# Shaping a minibinder against a bacterial oxidoreductase domain

The target is a bacterial oxidoreductase domain-containing protein, and the sequence here may cover just one domain. Its site spans a strand running from H2 to E6, a helical face bearing L182, L186, F189 and I193, and a polar region around R61, D77 and R137.

Target sequence: MHVLVEKPIAATVADAQRMIDAAKANDRVLMVGQVERFNPAVEAVKRAIDGEDVISIQITRVGPFPPRMGEVGVVIDLAVHDIDIIRHLTESEIVEVQPQLARTKADREDTALLQFRLANGTIAHITTNWVTPYKVRTLQVATANKFVVADLMTRQVTEYFGQQPDGSYSTRGVMSWPAEPLKKELEAFAHAIRTGEPPAVTGEDGLRNLEVALRCLGEG

Starting binder: HLTPRQRYLLELVRELADDLRDSGARDEDILIIFTPDDDDDDDDDDDDNVFEIRIDPDGNISIRFRKR

The predicted pose of the binder on its target:
């Protein structure tokens, strides 16, 4: 059968690998639902940095405690989105992880500060917690030539460029097409089934995201 | 019994099923697994169960809830 599974792909690396192997052995599509890849703001940032040498990425994903606590903390529930965004924007892998975790009100991490180095030399940081009374989801990317700022909730994206010796610079809004990310995710799944092409978010992508998340938790 | 979000998801899945039939690409079972995402802006989800949707080649849809 063809499978679309919302993140995380599985609870363990071994289970994720079994799913990947089974899909390959049966010539079936396995797609992972990393819905933020279909966020118009994330796509706009990716276009704005195309051909750029990415120096750093900073992501903030914070908000209040959920109405019902699952069995996982903020790294698996929240930061896994941002791990995928970092890999997607850079087309590179995370090779170093330096986590700082806190448990303020729960038996698992409800606050995390995560630092990364990627294979291509990019550095990245995720701030994520459930101790903020309102939601903030922001993405900042610095390249050799640009600084790009996105609000992932309002989908407003601004790039800052053309810095001159006198300290002046230019700004512009980056076009962000209206789209419903979950609908786009399902359309991408259908496209992979129709064409036999690799899905937009592969089982391997899901495995890599999970591996990074587990390393942040000291389990990898 | 279905939340408004679950009804929306099912409607999207039904559209996907019809699209695949119309293109001749629905000759295998399809499984879509929705895990509750607390980061989602839809605050009316009061169910923490995994929501599974299965579509067979004939277009029959079955729904299963399971504990995550």
């Amino acid at each position: 059968m063809h499978v679309l599974v919302e993140k995380p792909i599985a609870a363990t690396v071994a289970d994720a690998q079994r799913m990947i192997d089974a899909a390959k052995a049966n010539d079936r599509v396995l797609m992972v639902g990393q819905v933020e890849r279909f966020n118009p703001a994330v796509e706009a940032v990716k276009r704005a940095i195309d051909g750029e040498d990415v120096i750093s990425i900073q992501i903030t994903r914070v908000g209040p405690f959920p109405p019902r606590m699952g069995e996982v903390g903020v790294v698996i529930d929240l930061a896994v989105h941002d791990i995928d965004i970092i890999r997607h924007l850079t087309e590179s892998e995370i090779v170093e992880v330096q986590p700082q975790l806190a448990r303020t009100k729960a038996d698992r991490e409800d606050t995390a500060l995560l630092q990364f180095r990627l294979a291509n030399g990019t550095i990245a940081h995720i701030t994520t917690n459930w101790v903020t009374p309102y939601k903030v989801r922001t993405l900042q990317v610095a390249t050799a030539n640009k600084f790009v700022v996105a609000d992932l909730m309002t989908r407003q994206v601004t790039e800052y460029f053309g810095q001159q010796p006198d300290g002046s610079y230019s700004t512009r809004g980056v076009m962000s097409w209206p789209a419903e990310p979950l609908k786009k995710e399902l359309e991408a799944f259908a496209h992979a089934i129709r064409t036999g092409e690799p899905p937009a978010v592969t089982g391997e992508d899901g495995l890599r995201n999970l591996e990074v998340a587990l390393r942040c938790l000291g389990e990898g | 019994h279905l939340t408004p979000r679950q009804r929306y998801l099912l409607e999207l899945v039904r559209e996907l099923a019809d699209d695949l039939r119309d293109s001749g690409a629905r000759d295998e079972d399809i499984l879509i697994i929705f895990t509750p995402d607390d980061d989602d802006d839809d605050d009316d989800d009061d169910d923490d169960n995994v929501f599974e949707i299965r579509i067979d080649p004939d277009g029959n849809i079955s729904i299963r809830f399971r504990k995550r």

The 68-residue binder meets these surfaces with a strand, a helix and an aspartate-rich loop, respectively. All structures and binding effects here are computed rather than measured, and may be mistaken. Each mutant of the binder is built on the running best and compared with it.

## The acidic loop and the paired strand

The first mutant is I32F+D38S+R54Y. Binder I32 rests against target L4 and F189, D38 against target P66 near D77, and R54 against target M1. The combination is predicted to be harmless but no help, so it is not kept. S38 gains a hydrogen bond to target D77 and F32 reaches target L186, perhaps offset by hydrogen bonds lost elsewhere in the loop.

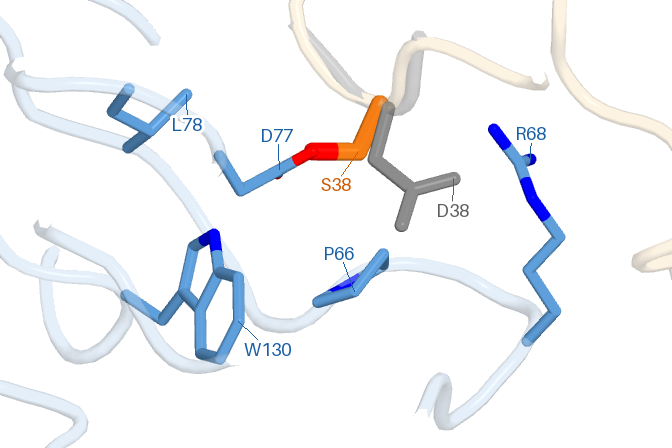
D38S, with the old side chain gray, the new one orange, and target residues including P66 and D77 blue. Dashes in these pictures mark polar contacts in a single prediction; some don't hold up in repeat predictions, and the text doesn't count them.

In L20K+D46L+D48A, the original leucine touches target A190 and I193, and both aspartates contact target R68. Predicted affinity falls sharply. No reliable bound arrangement emerges, though placing a charge on a nonpolar patch is a plausible cause.

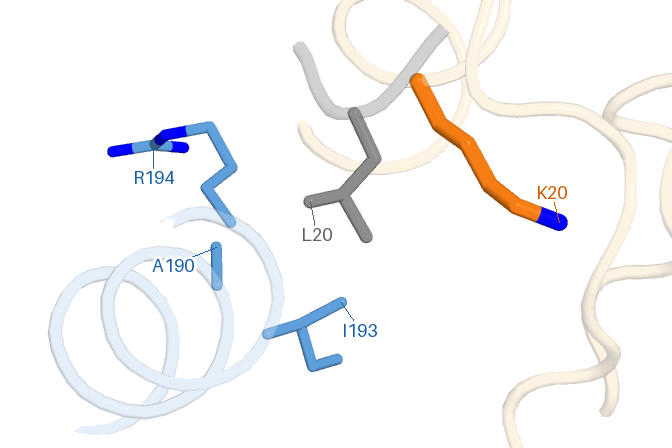
L20K beside target A190, I193 and R194.

I32Y+D38W enlarges the residues that meet target L4 and F189, and P66, respectively. This is expected to hurt badly. The binder cannot be placed with confidence, so crowding is only a guess.

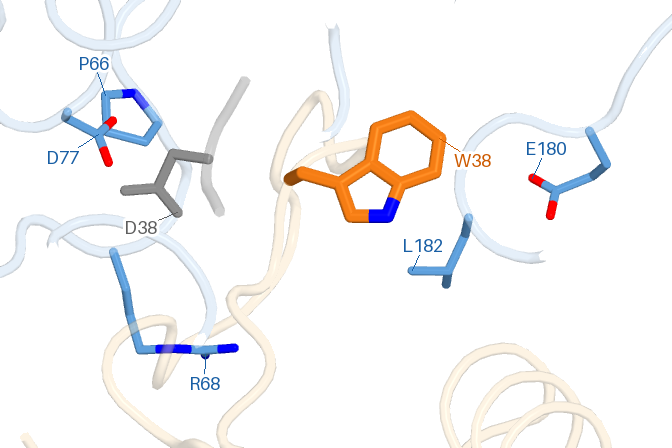
D38W laid onto the earlier pose, near target P66, R68 and D77.

Next comes I33K+D47L. Binder I33 pairs with the target strand and touches its V5, while D47 grazes target R68. The pair is predicted to impair binding severely. Backbone pairing survives, but binder I32 loses target F189 and loop contacts slip; lysine may suit this nonpolar spot poorly.

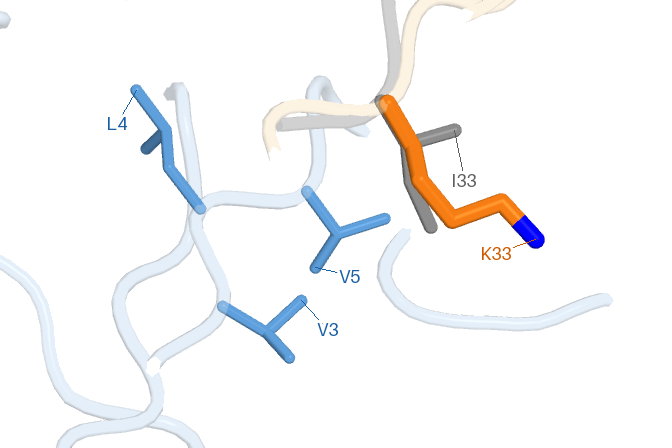
I33K alongside target V3, L4 and V5.

D29N+D37P alters a strand residue contacting target M1 and H2, and a loop residue bonded to target K7 and H81. Predicted affinity falls. N29 keeps its contacts while P37 holds none steadily, making the lost salt bridge and hydrogen bond the likelier cause.

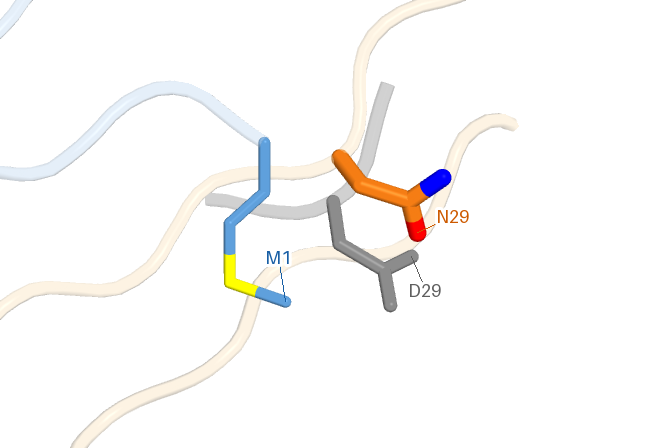
D29N next to target M1.

D37W+D38Y+D39A replaces the aspartates at target K7 and P66, plus D39, which forms salt bridges with target R61 and R137. The mutant is expected to be a weaker binder. W37 finds target P8 and V72, and Y38 meets target D77, but these contacts probably cannot replace the lost charge pairs.

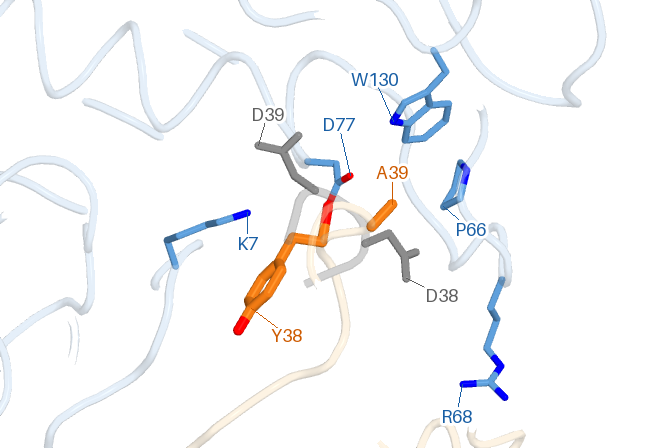
D39A and D38Y near target K7, P66 and D77, with the old binder laid onto the new pose.

In D38S+D40F, one aspartate sits near the like charge of target D77, and the other makes a backbone hydrogen bond to target K135. Predicted affinity rises, and this becomes the running best. S38 hydrogen-bonds to target D77, while F40 settles against target V35, E36 and H81. Reduced repulsion and added packing may both contribute, although the earlier mutant containing D38S shows no net gain.

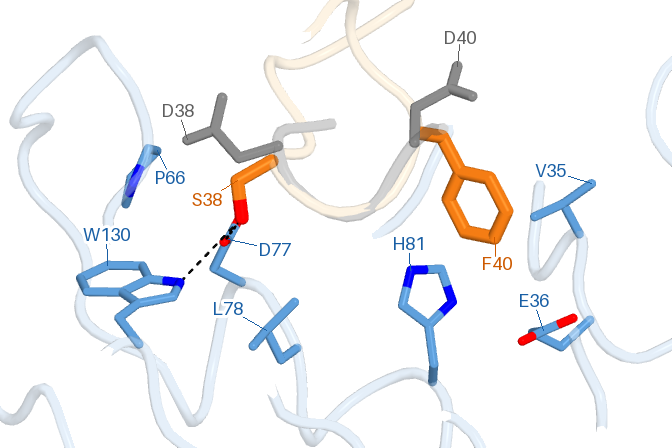
D38S and D40F among target V35, E36, D77 and H81.

## The helix and its neighboring strand

Y8R+L16F changes a tyrosine that leans on and hydrogen-bonds to target E180, and a leucine touching target L186, F189 and A190. It is predicted to be harmful. R8 forms a salt bridge with target E180, F16 keeps the leucine's partners, and binder L12 loses target L186. The new charge pair may not repay the lost packing.

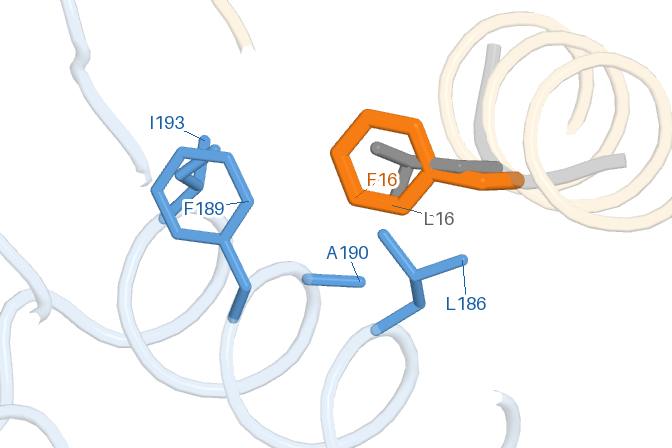
L16F facing target L186, F189, A190 and I193.

L16F+S23A+A25E combines the same leucine replacement with changes to two residues resting on target R194. This is predicted to improve binding, and all three mutations join the running best. F16 covers the same nonpolar patch, A23 only brushes target R194, and E25 lies against it. The ring may fill the patch better, and glutamate may suit the nearby positive charge, but neither effect is isolated.

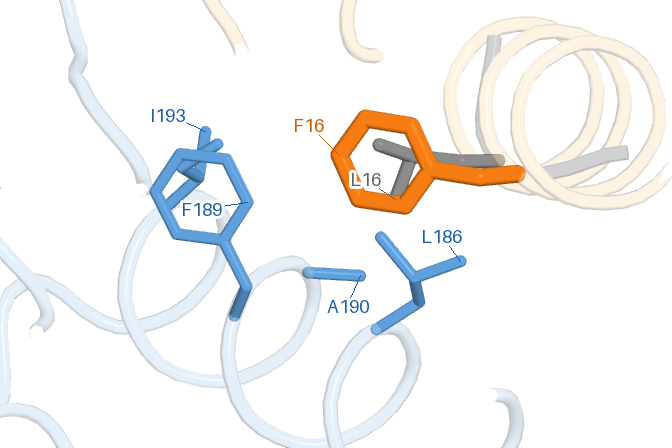
L16F with target L186, F189, A190 and I193.

With Y8R+I32L+F51V, the old tyrosine contacts target E180, the isoleucine meets target L4 and F189, and the phenylalanine has no steady target partner. Predicted affinity falls steeply. R8 again forms its salt bridge and L32 keeps both partners, so the contacts explain little. Shrinking F51 might disturb the binder's own fold.

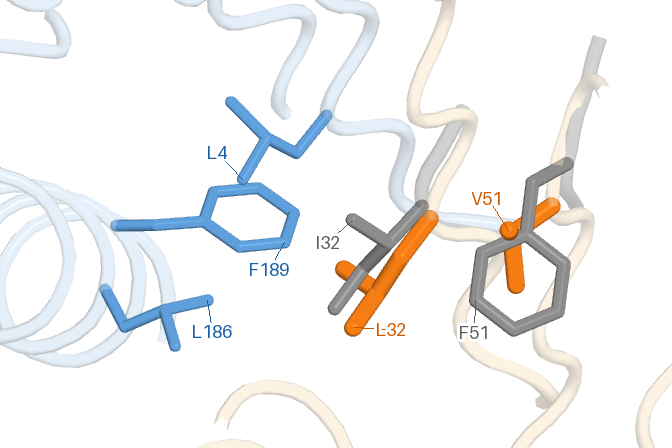
I32L and F51V, shown with target L4, L186 and F189.

L20N+L31I swaps one leucine on target A190 and I193, and another paired with the target strand beside M1. A much weaker binder is expected. I31 preserves its contacts, whereas N20 trades nonpolar packing for a hydrogen bond to target R194, probably a poor exchange.

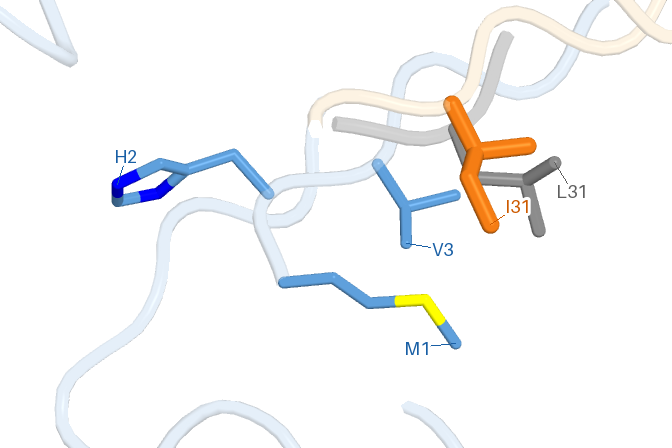
L31I beside target M1, H2 and V3.

In R5Y+L9Q+D48T, binder R5 has no steady target contact, L9 touches target L182, and D48 skims target R68 to G70. The set is predicted to be very harmful. Q9 still meets target L182, Y5 grazes it, and T48 loses contact. Polar glutamine may unsettle the helix, where binder E15 loses its salt bridge to target K183.

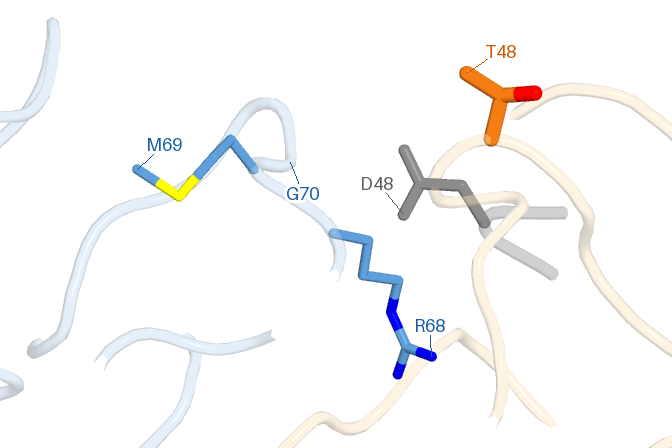
D48T with target R68, M69 and G70.

## Along the loop and its flanks

V13I+A23Y+D39I changes residues that brush target L186 and R194, along with the aspartate bridging target R61 and R137. It is expected to hurt greatly. I13 and Y23 pack more closely, but the pose shifts and I39 lands on target E6 and L182. The loop has probably lost a charged anchor.

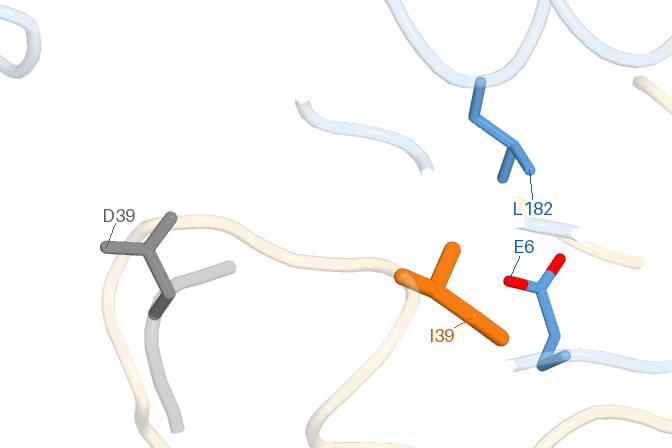
D39I near target E6 and L182, with the old binder laid onto the new pose.

D42P+D48T replaces one aspartate without a steady partner and another skimming target R68 to G70. This is predicted to impair binding. P42 grazes target P67 and T48 rests on target R68. These contacts offer no clear explanation, though proline could restrict the loop's shape.

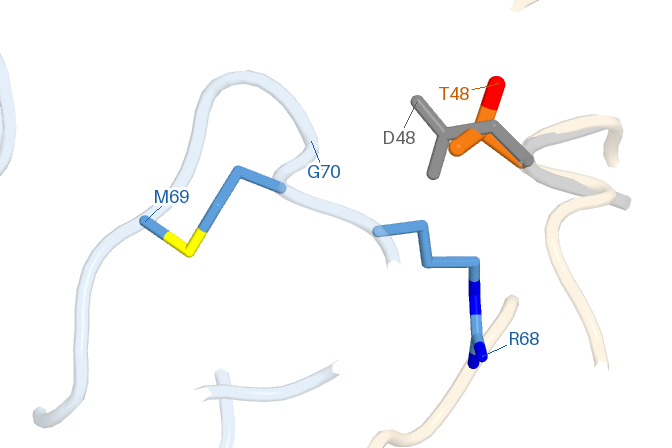
D48T beside target R68, M69 and G70.

R5Y+D44G involves an arginine with no steady target contact and an aspartate just reaching target P67. Predicted affinity is essentially unchanged, and the running best stays. Y5 brushes target L182 and G44 has no lasting partner, suggesting that both positions are peripheral.

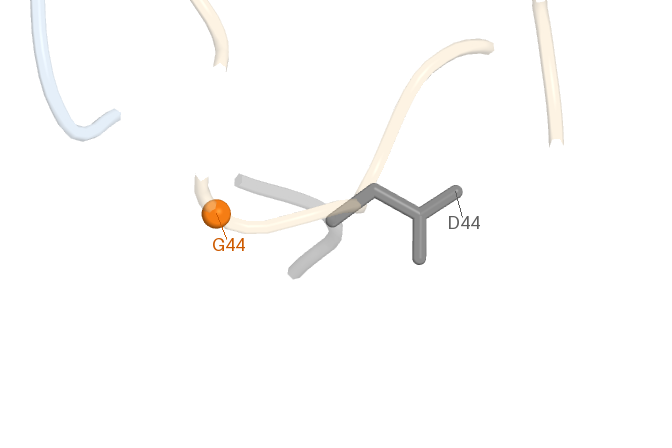
D44G, with the old binder laid onto the new pose.

In V13F+F16M+P36K, binder V13 and F16 face the target's L186 patch, and P36 lightly touches target D77. Predicted affinity falls dramatically. Without a dependable pose, contacts cannot say whether helix packing or loop shape is responsible.

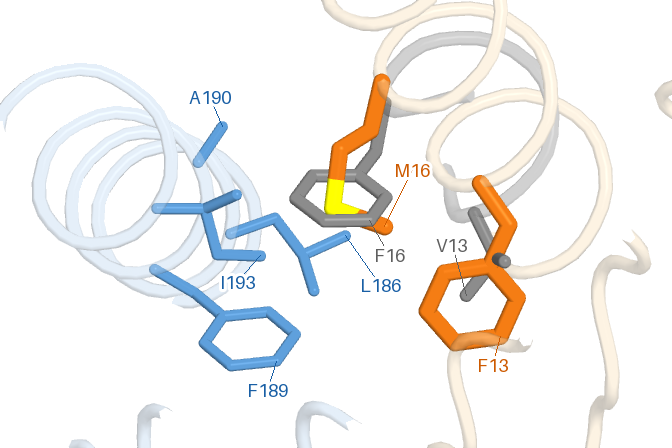
F16M and V13F by target L186, F189, A190 and I193.

D29E+D42P+D45N alters the strand residue at target M1 and H2, plus two loop aspartates lacking steady partners. The result is expected to be a weaker binder. E29 retains its contacts, while P42 and N45 graze target P67 and R68. Proline at 42 is again a suspect, though never tested alone.

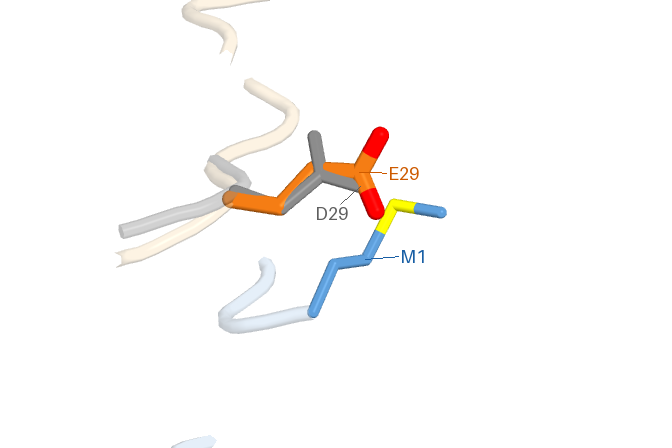
D29E next to target M1.

F34K+F40K+D45N replaces a ring on target E6 and L182, a ring on target V35, E36 and H81, and an unengaged aspartate. It is predicted to be highly harmful. K34 gains salt bridges to target E6 and E185 but leaves L182, and K40 only skims target K135. Lost aromatic packing probably outweighs the new charge pairs.

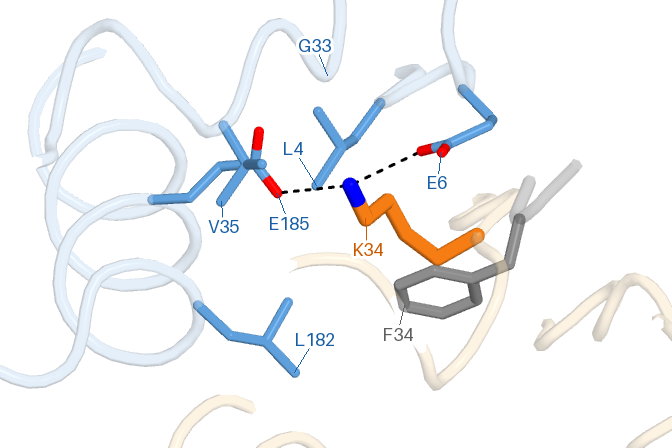
F34K among target L4, E6, L182 and E185.

## The whole interface

The best design overall carries L16F+S23A+A25E+D38S+D40F. It is predicted to bind better than the starting design, with a confidently modelled interface.

Final binder: HLTPRQRYLLELVREFADDLRDAGERDEDILIIFTPDSDFDDDDDDDDNVFEIRIDPDGNISIRFRKR

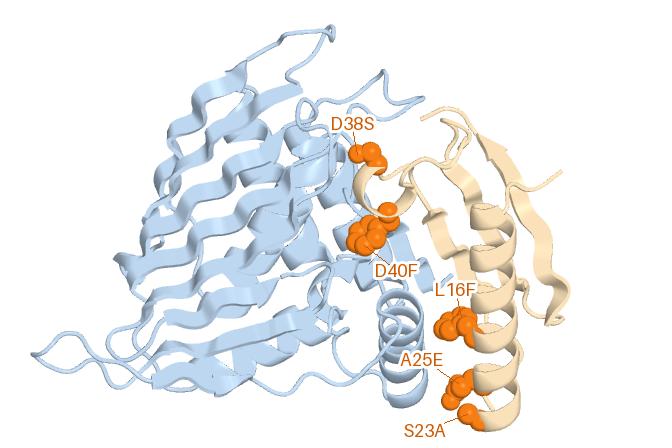
The final complex, with the target pale blue, the binder pale orange and the mutated side chains as orange spheres.

The predictions favor a binder that engages all three surfaces, although mutations come in groups, so individual preferences remain inferences. Along the strand, binder residues 29, 31 and 33 supply backbone pairing, supported by nonpolar side chains from I30 to F34. On the helix, the favored pattern is tyrosine at 8 against target E180, leucines at 9, 12 and 20, and phenylalanine at 16 on the target's nonpolar face. Binder E15 and E25 sit by target K183 and R194.

In the loop, the predictions favor aspartate at 37 for target K7 and at 39 for target R61 and R137, a small neutral hydrogen-bond donor at 38 for target D77, and an aromatic ring at 40. They argue against polar or charged replacements at 9, 20, 33, 34 and 40, bulky rings at 38, and proline at 37 or 42. They also discourage giving up an aromatic contact at 8 or 34 just to gain a salt bridge.